The starting design is an 87-residue helical minibinder that lays its first and fourth helices, along with an N-terminal loop, against a LuxR C-terminal-related transcriptional regulator from the Rhizobium/Agrobacterium group. All structures and outcomes here are computed, and none comes from an experiment.

Target sequence: MSLKILQIRPKSSGELEEMEPAPTDMSSMSVANELATLTKREKDVLRLIVQGRSAKEAAVDLAVSKRTIEVHRYNAMKKLRAKNTAQIAFRYASQLLASN

Starting binder: EEDDDDLTLRDAFEVLIDILEDFPNEDVRKELLKWLKGAKDGSPEEIVEVVRKVMDIIEKHPDGGPDVIDDLKDVVDAFMDLAKEEK

Predicted structure:
Amino acid sequence: MSLKILQIRPKSSGELEEMEPAPTDMSSMSVANELATLTKREKDVLRLIVQGRSAKEAAVDLAVSKRTIEVHRYNAMKKLRAKNTAQIAFRYASQLLASN
Amino acid sequence: EEDDDDLTLRDAFEVLIDILEDFPNEDVRKELLKWLKGAKDGSPEEIVEVVRKVMDIIEKHPDGGPDVIDDLKDVVDAFMDLAKEEK
Repeated sequence: MSLKILQIRPKSSGELEEMEPAPTDMSSMSVANELATLTKREKDVLRLIVQGRSAKEAAVDLAVSKRTIEVHRYNAMKKLRAKNTAQIAFRYASQLLASN
Repeated sequence: EEDDDDLTLRDAFEVLIDILEDFPNEDVRKELLKWLKGAKDGSPEEIVEVVRKVMDIIEKHPDGGPDVIDDLKDVVDAFMDLAKEEK
């Protein structure tokens, strides 16, 4: 019995889908599972953030106070273990914008 | 302009009140705000208990619509999380 550990980091998006277009592979399912822990409002806030909206602009769009936006961002970043909004955009933007 | 400041327990409590002030059902709004404002000087345990009761009532009265309900749920989650860190 041999132990083999060969891992290819699928960092570069999109090039390992030579098999089929159907279900997303490990990375996409992991992202979807992580986003499933968020409430609808938390996703709404993150979606606006990855689109480049400020907290003040998001507050207008969602008809809540800026501090309410900050609460949603706090909860979402804690659930996703993200340290800043740049990490949110990097990890989740495609899924946030696609899943609505 | 910078708004990455830490959220405090009092911030979350005030946001909860702010959201409820816009709750469209007047009778529910008045009653829940009365409970929250009456509890604001209570012990942390009393405030947590009132916040839980507020959420229970809101879930039975979905007149505010799903967006307001989800906002309230998220603020309560933040409040409970912050209450565990501070006493």

In the middle of the interface, the binder's Leu7, Val15, Val75 and Ala78 cover a patch around the target's Val71 and Tyr74. Acidic binder residues surround them, pairing with the target's Lys40, Arg41, Arg67 and Lys78. Each variant edits the best binder so far, called the reference, and is compared with it.

What does p.Asp18Glu do? The binder's Asp18, in helix 1, has no steady contact with the target.

Prediction: The variant is superior by the score and becomes the reference. Glu18 forms a hydrogen bond with target Ser65, probably because the extra methylene brings the carboxylate within reach.

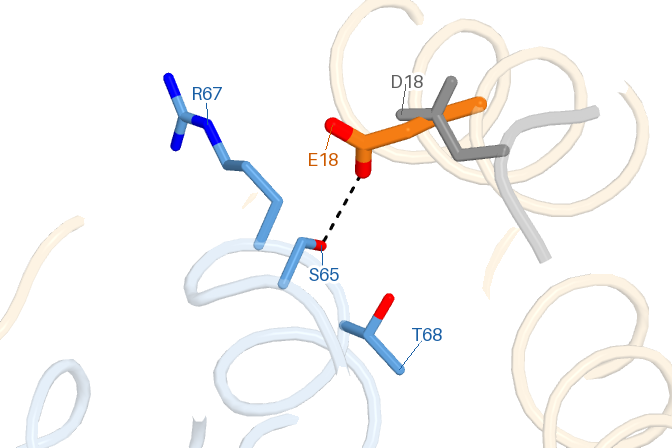
The p.Asp18Glu edit near target Ser65, Arg67 and Thr68, with the old side chain gray, the new one orange and target residues blue. Each close-up shows one of several predicted models, with close polar atoms joined by dashes; the text counts only contacts that most of the models share.

How does p.Val15Leu fare? Val15, also in the binder's first helix, rests against target Arg67, Thr68 and Val71.

Prediction: It is far inferior by the score, and the binder can no longer be placed with confidence. Leucine is hydrophobic too, but may be too long for a space that suits valine.

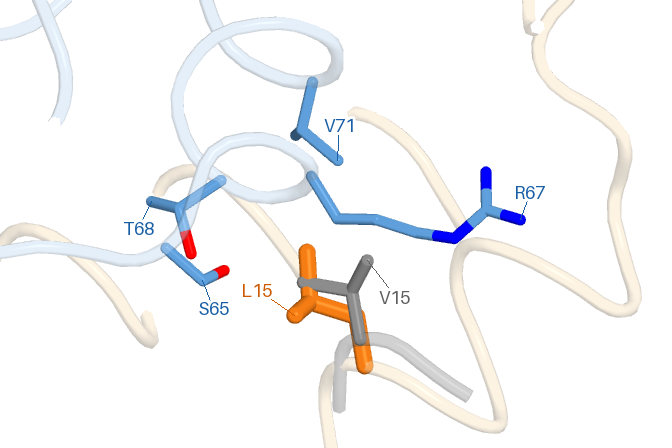
The p.Val15Leu edit beside target Ser65, Arg67, Thr68 and Val71.

What about p.Leu7Phe? From the binder's loop, Leu7 touches target Val71 and Tyr74.

Prediction: This edit is superior by the score and is kept. Phe7 retains both contacts and adds target Glu70, suggesting that a broad ring covers this surface more fully. Binder Asp5 also loses a potentially repulsive approach to that glutamate, and binder Asp81 settles against target Lys78.

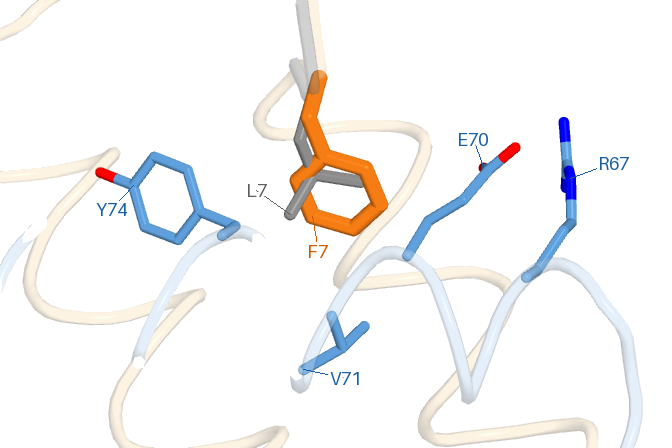
The p.Leu7Phe edit with target Arg67, Glu70, Val71 and Tyr74.

What happens when p.Met55Arg and p.Asp77Phe come together? The binder's Met55, in helix 3, makes no steady target contact, while its Asp77, in helix 4, grazes target Asn75.

Prediction: The pair is superior by the score, and both edits carry forward. Phe77 lies against target Asn75 and Lys79, whereas Arg55 stays out of the interface. Binder Ile19 gains contact with target Thr68, though some packing on target Arg41 and Lys78 is lost. The new ring is a plausible explanation, but neither edit is tested alone.

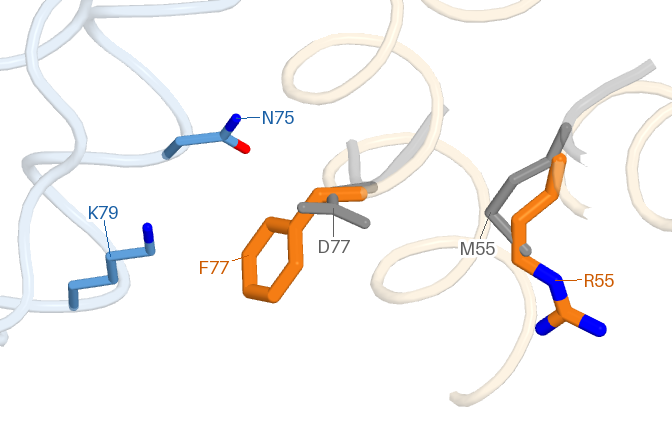
The p.Asp77Phe and p.Met55Arg edits, shown with target Asn75 and Lys79.

How do p.Asp71Glu and p.Phe77Leu compare with the reference? In binder helix 4, Asp71 forms a salt bridge with target Arg41, hydrogen-bonds to target His72 and touches target Thr68. Phe77 covers target Asn75 and Lys79.

Prediction: By the score, the variant is far inferior, with no reliable docked arrangement. A longer acid could upset closely spaced polar contacts, and leucine offers less surface than phenylalanine, but the two effects cannot be separated.

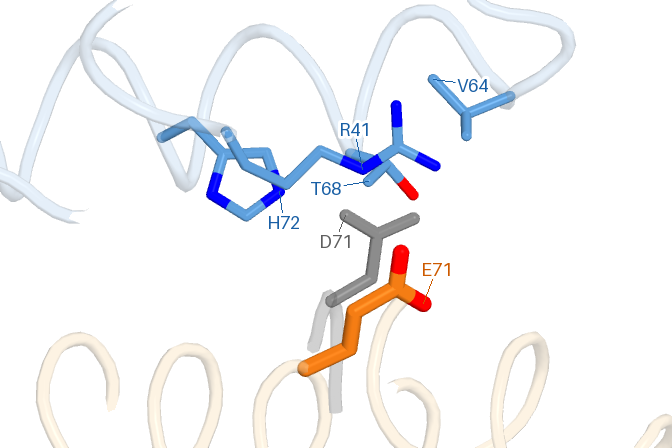
The p.Asp71Glu edit among target Arg41, Val64, Thr68 and His72.

What follows from p.Val75Ile? The binder's Val75, in helix 4, meets target Val71.

Prediction: Isoleucine is inferior by the score, so valine stays. Ile75 still touches target Val71, but binder Ile19 loses target Thr68. The added carbon may nudge the neighbouring helix away.

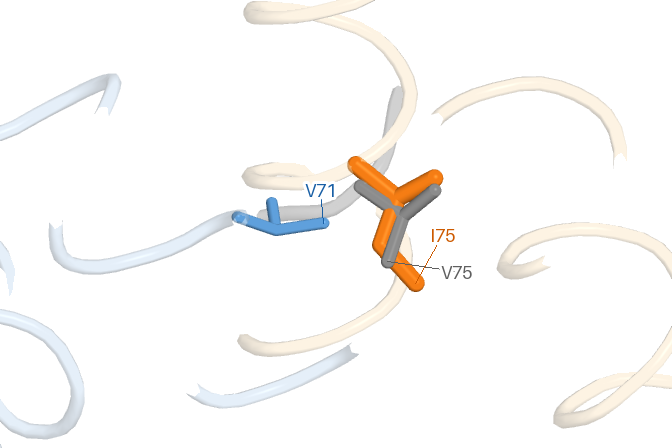
The p.Val75Ile edit at target Val71, with the old binder laid onto the new pose.

What is the effect of p.Asp81Glu? Farther along binder helix 4, Asp81 hydrogen-bonds to target Tyr74 and pairs with target Lys78.

Prediction: The score is about level, and the reference stands. Glu81 only brushes target Tyr74, while binder Glu85 picks up a hydrogen bond to that tyrosine, perhaps offsetting the loss.

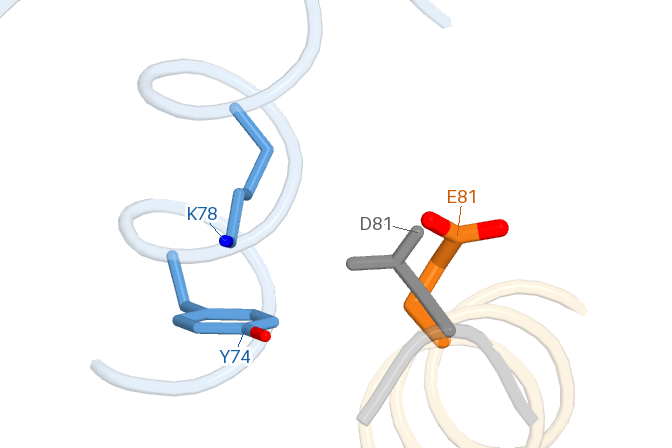
The p.Asp81Glu edit near target Tyr74 and Lys78.

How does p.Asp70Leu turn out? Asp70, in binder helix 4, leans on target Arg41.

Prediction: The variant roughly ties with the reference and is not adopted. Leu70 makes the same contact, which suggests that this position does not depend on a negative charge.

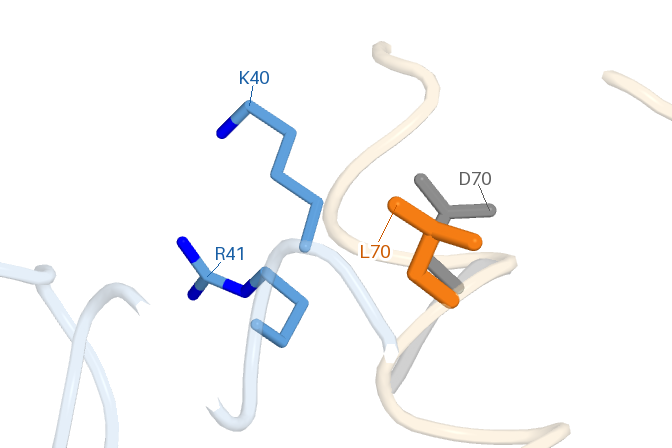
The p.Asp70Leu edit beside target Lys40 and Arg41.

And p.Asp67Lys, a turn earlier in that helix? In the reference, binder Asp67 lies against target Arg41 and forms a salt bridge with it.

Prediction: Reversing the charge is far inferior by the score and leaves the binder's placement uncertain. The likely cause is that attraction gives way to repulsion near target Lys40 and Arg41.

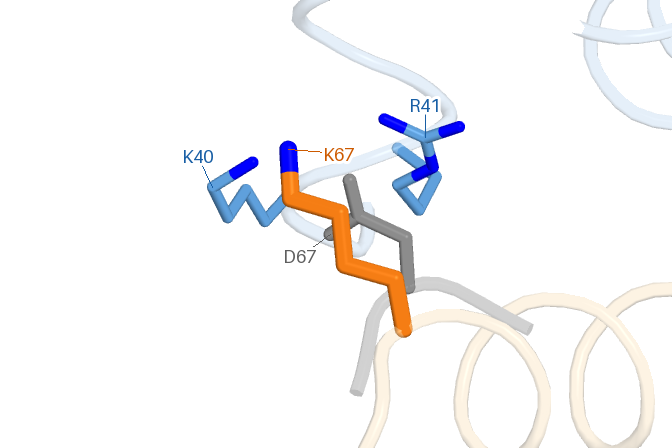
The p.Asp67Lys edit near target Lys40 and Arg41, with the variant laid onto the earlier design's pose.

What does p.Asp11Asn change? The binder's Asp11, in helix 1, forms a salt bridge with target Arg67.

Prediction: The score is essentially unchanged, and the edit is not kept. Neutral Asn11 hardly reaches the arginine. The bridge may be dispensable because binder Glu14 can pair with the same residue.

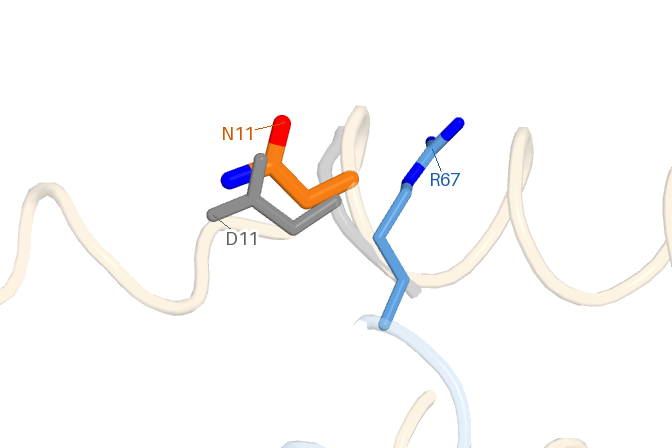
The p.Asp11Asn edit next to target Arg67.

Where does p.Asp74Ala lead? In helix 4, binder Asp74 touches and hydrogen-bonds to target Thr39 and His72. It also has a backbone hydrogen bond with target Asn75 and sits near the like charge of target Glu42.

Prediction: Alanine proves far inferior by the score. Only the backbone bond survives, and binder Asp67 and Ile19 lose target Arg41 and Thr68, respectively. The aspartate's side-chain bonds appear to position the binder, outweighing any repulsion from the nearby acid.

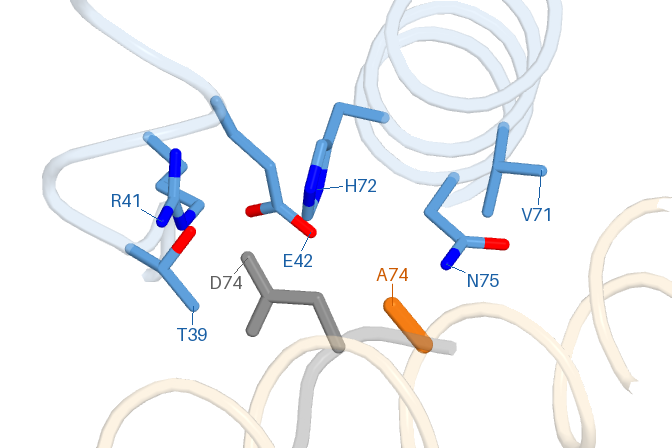
The p.Asp74Ala edit among target residues including Thr39, Glu42, His72 and Asn75.

What comes of combining p.Ile19Thr, p.Asp74His and p.Ala78Thr? The binder's Ile19, in helix 1, touches target Thr68. In its helix 4, Asp74 bonds to target Thr39 and His72, and Ala78 meets target Tyr74.

Prediction: This combination is far inferior by the score and yields no trustworthy model of the complex. Losing Asp74 could be enough, given the alanine result, although putting polar threonines at two nonpolar contacts may contribute.

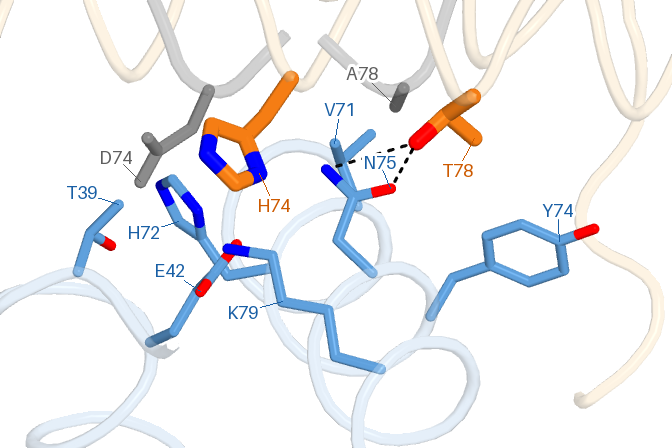
The p.Asp74His and p.Ala78Thr edits with target residues including Thr39, His72 and Tyr74.

How about p.Asp4Lys, p.Asp11Glu and p.Ala78Met together? On the binder, loop residue Asp4 has no steady target contact, Asp11 pairs with target Arg67, and Ala78 touches target Tyr74.

Prediction: Superior by the score, this variant becomes the reference with all three edits. Lys4 lies against target Glu70 and makes a backbone hydrogen bond with target Arg73, which also gains a salt bridge from binder Asp3. Met78 spans target Val71 and Tyr74. Meanwhile, Glu11 only skims target Arg67, and binder Asp81 loses its hydrogen bond to target Tyr74. Better charge matching in the loop and fuller central packing may both help, but no edit can take the credit alone.

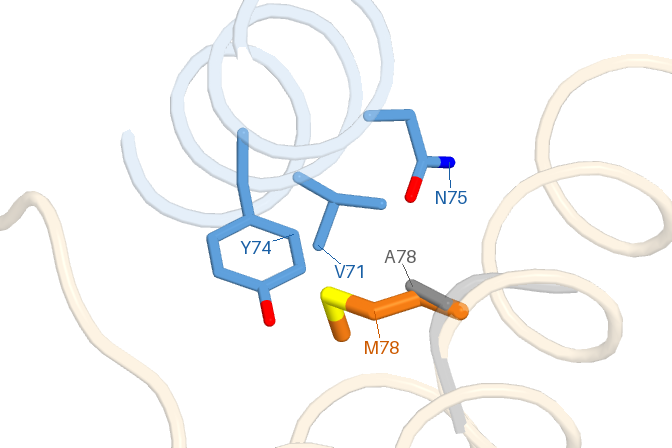
The p.Ala78Met edit beside target Val71, Tyr74 and Asn75.

What do p.Val15Leu and p.Met78Val do as a pair? Binder Val15 now contacts target Arg67 and Val71, and binder Met78 contacts target Val71 and Tyr74.

Prediction: The result is far inferior by the score. Both positions lose target Val71 while keeping their other partner. Binder Glu11 replaces Glu14 in the bridge to target Arg67, and bonds to target Arg73 and Thr39 disappear. A poorer central fit seems likely, consistent with the earlier result for Leu15 alone, though the share due to Val78 is unknown.

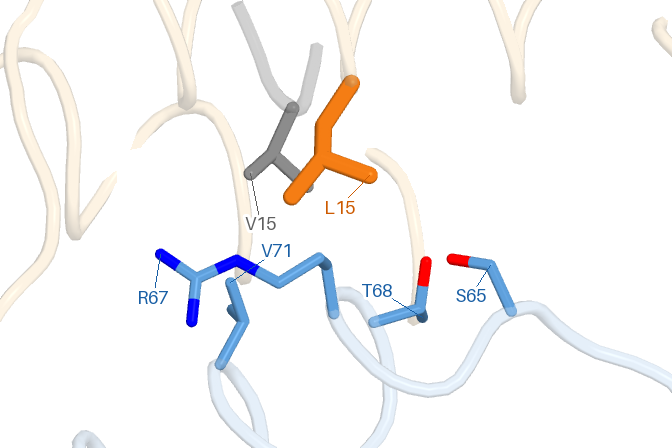
The p.Val15Leu edit with target Ser65, Arg67, Thr68 and Val71.

What happens with p.Leu32Val? Leu32 sits in binder helix 2, without steady target contact.

Prediction: The variant is inferior by the score. Val32 does not engage the target either, and binder Ile19 loses target Thr68. The contacts offer no direct explanation, though a smaller side chain might alter the binder's internal packing.

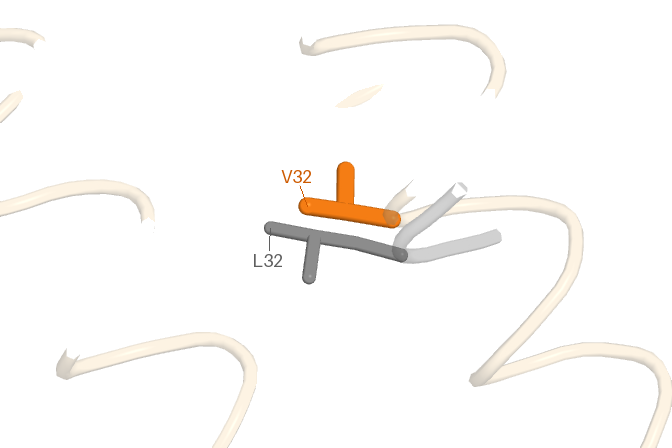
The p.Leu32Val edit, with no target residue close enough to be drawn.

How do p.Asp6Gly, p.Ala12Leu and p.Asp81Glu fare together? The binder's Asp6 grazes target Tyr74 from the loop, its Ala12 in helix 1 has no steady target contact, and its Asp81 pairs with target Lys78.

Prediction: The set comes out inferior by the score. Gly6 and Leu12 only brush target Tyr74 and Val71, respectively, and Glu81 has no steady partner. Binder Met78 gains target Asn75, but helix 4 loses its backbone bond to that residue and its packing on target Thr68 and Lys79. The helix may shift, and which edit is responsible remains unclear.

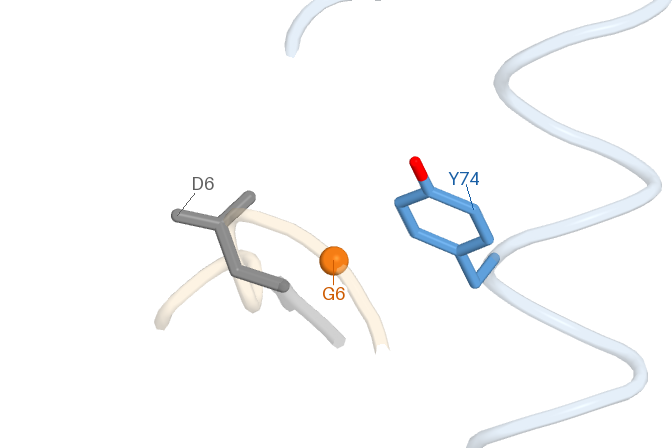
The p.Asp6Gly edit near target Tyr74.

What results from p.Phe7Leu with p.Glu85Trp? Binder Phe7 covers target Glu70, Val71 and Tyr74, while binder Glu85, near the end of helix 4, pairs with target Lys78.

Prediction: By the score, this variant is far inferior. Neither new residue holds a steady target contact, and binder Asp3 loses its bridge to target Arg73. Removing the ring probably loosens the loop, in line with the earlier comparison at position 7, and losing the acid may add to the cost.

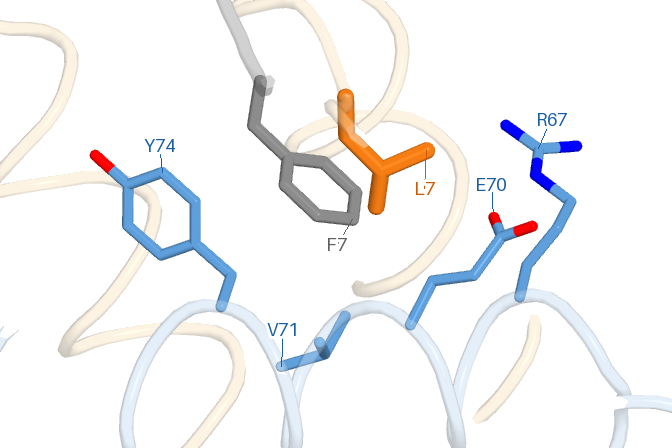
The p.Phe7Leu edit with target Arg67, Glu70, Val71 and Tyr74.

The best design overall carries p.Asp4Lys, p.Leu7Phe, p.Asp11Glu, p.Asp18Glu, p.Met55Arg, p.Asp77Phe and p.Ala78Met. It is far superior to the start by the score, and its interface is predicted with confidence.

Final binder: EEDKDDFTLREAFEVLIEILEDFPNEDVRKELLKWLKGAKDGSPEEIVEVVRKVRDIIEKHPDGGPDVIDDLKDVVFMFMDLAKEEK

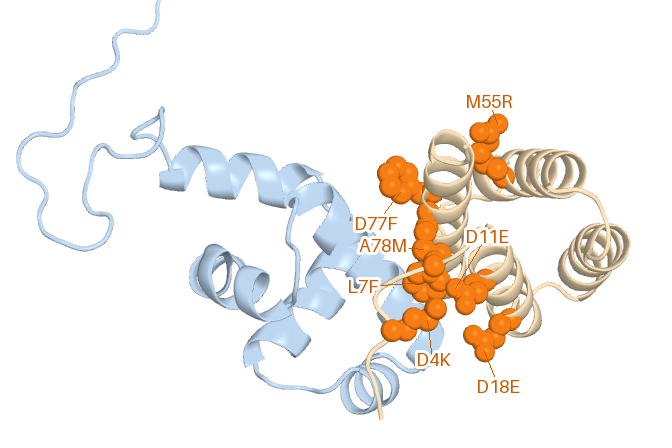
The whole final complex, with the target pale blue, the binder pale orange and side chains that differ from the start as orange spheres.

For this target, the predictions favor a closely fitted hydrophobic cover over its Val71 and Tyr74. On the binder, that means an aromatic ring at position 7 and compact valines at 15 and 75. Binder Met78, Phe77 and Lys4 add contacts too, although each arrives alongside other edits.

Around that centre, the predictions favor well-placed acids on the binder: Asp74 for target Thr39 and His72, Asp67 and probably Asp71 for target Arg41, and the longer Glu18 for target Ser65. Further acids pair with target Arg67 and Lys78, and binder positions 11, 70 and 81 tolerate the single edits tried. The changes to avoid are larger side chains at binder positions 15 and 75, a positive charge at 67, the loss of Asp74, and shortening Leu32, even though it lies outside the interface.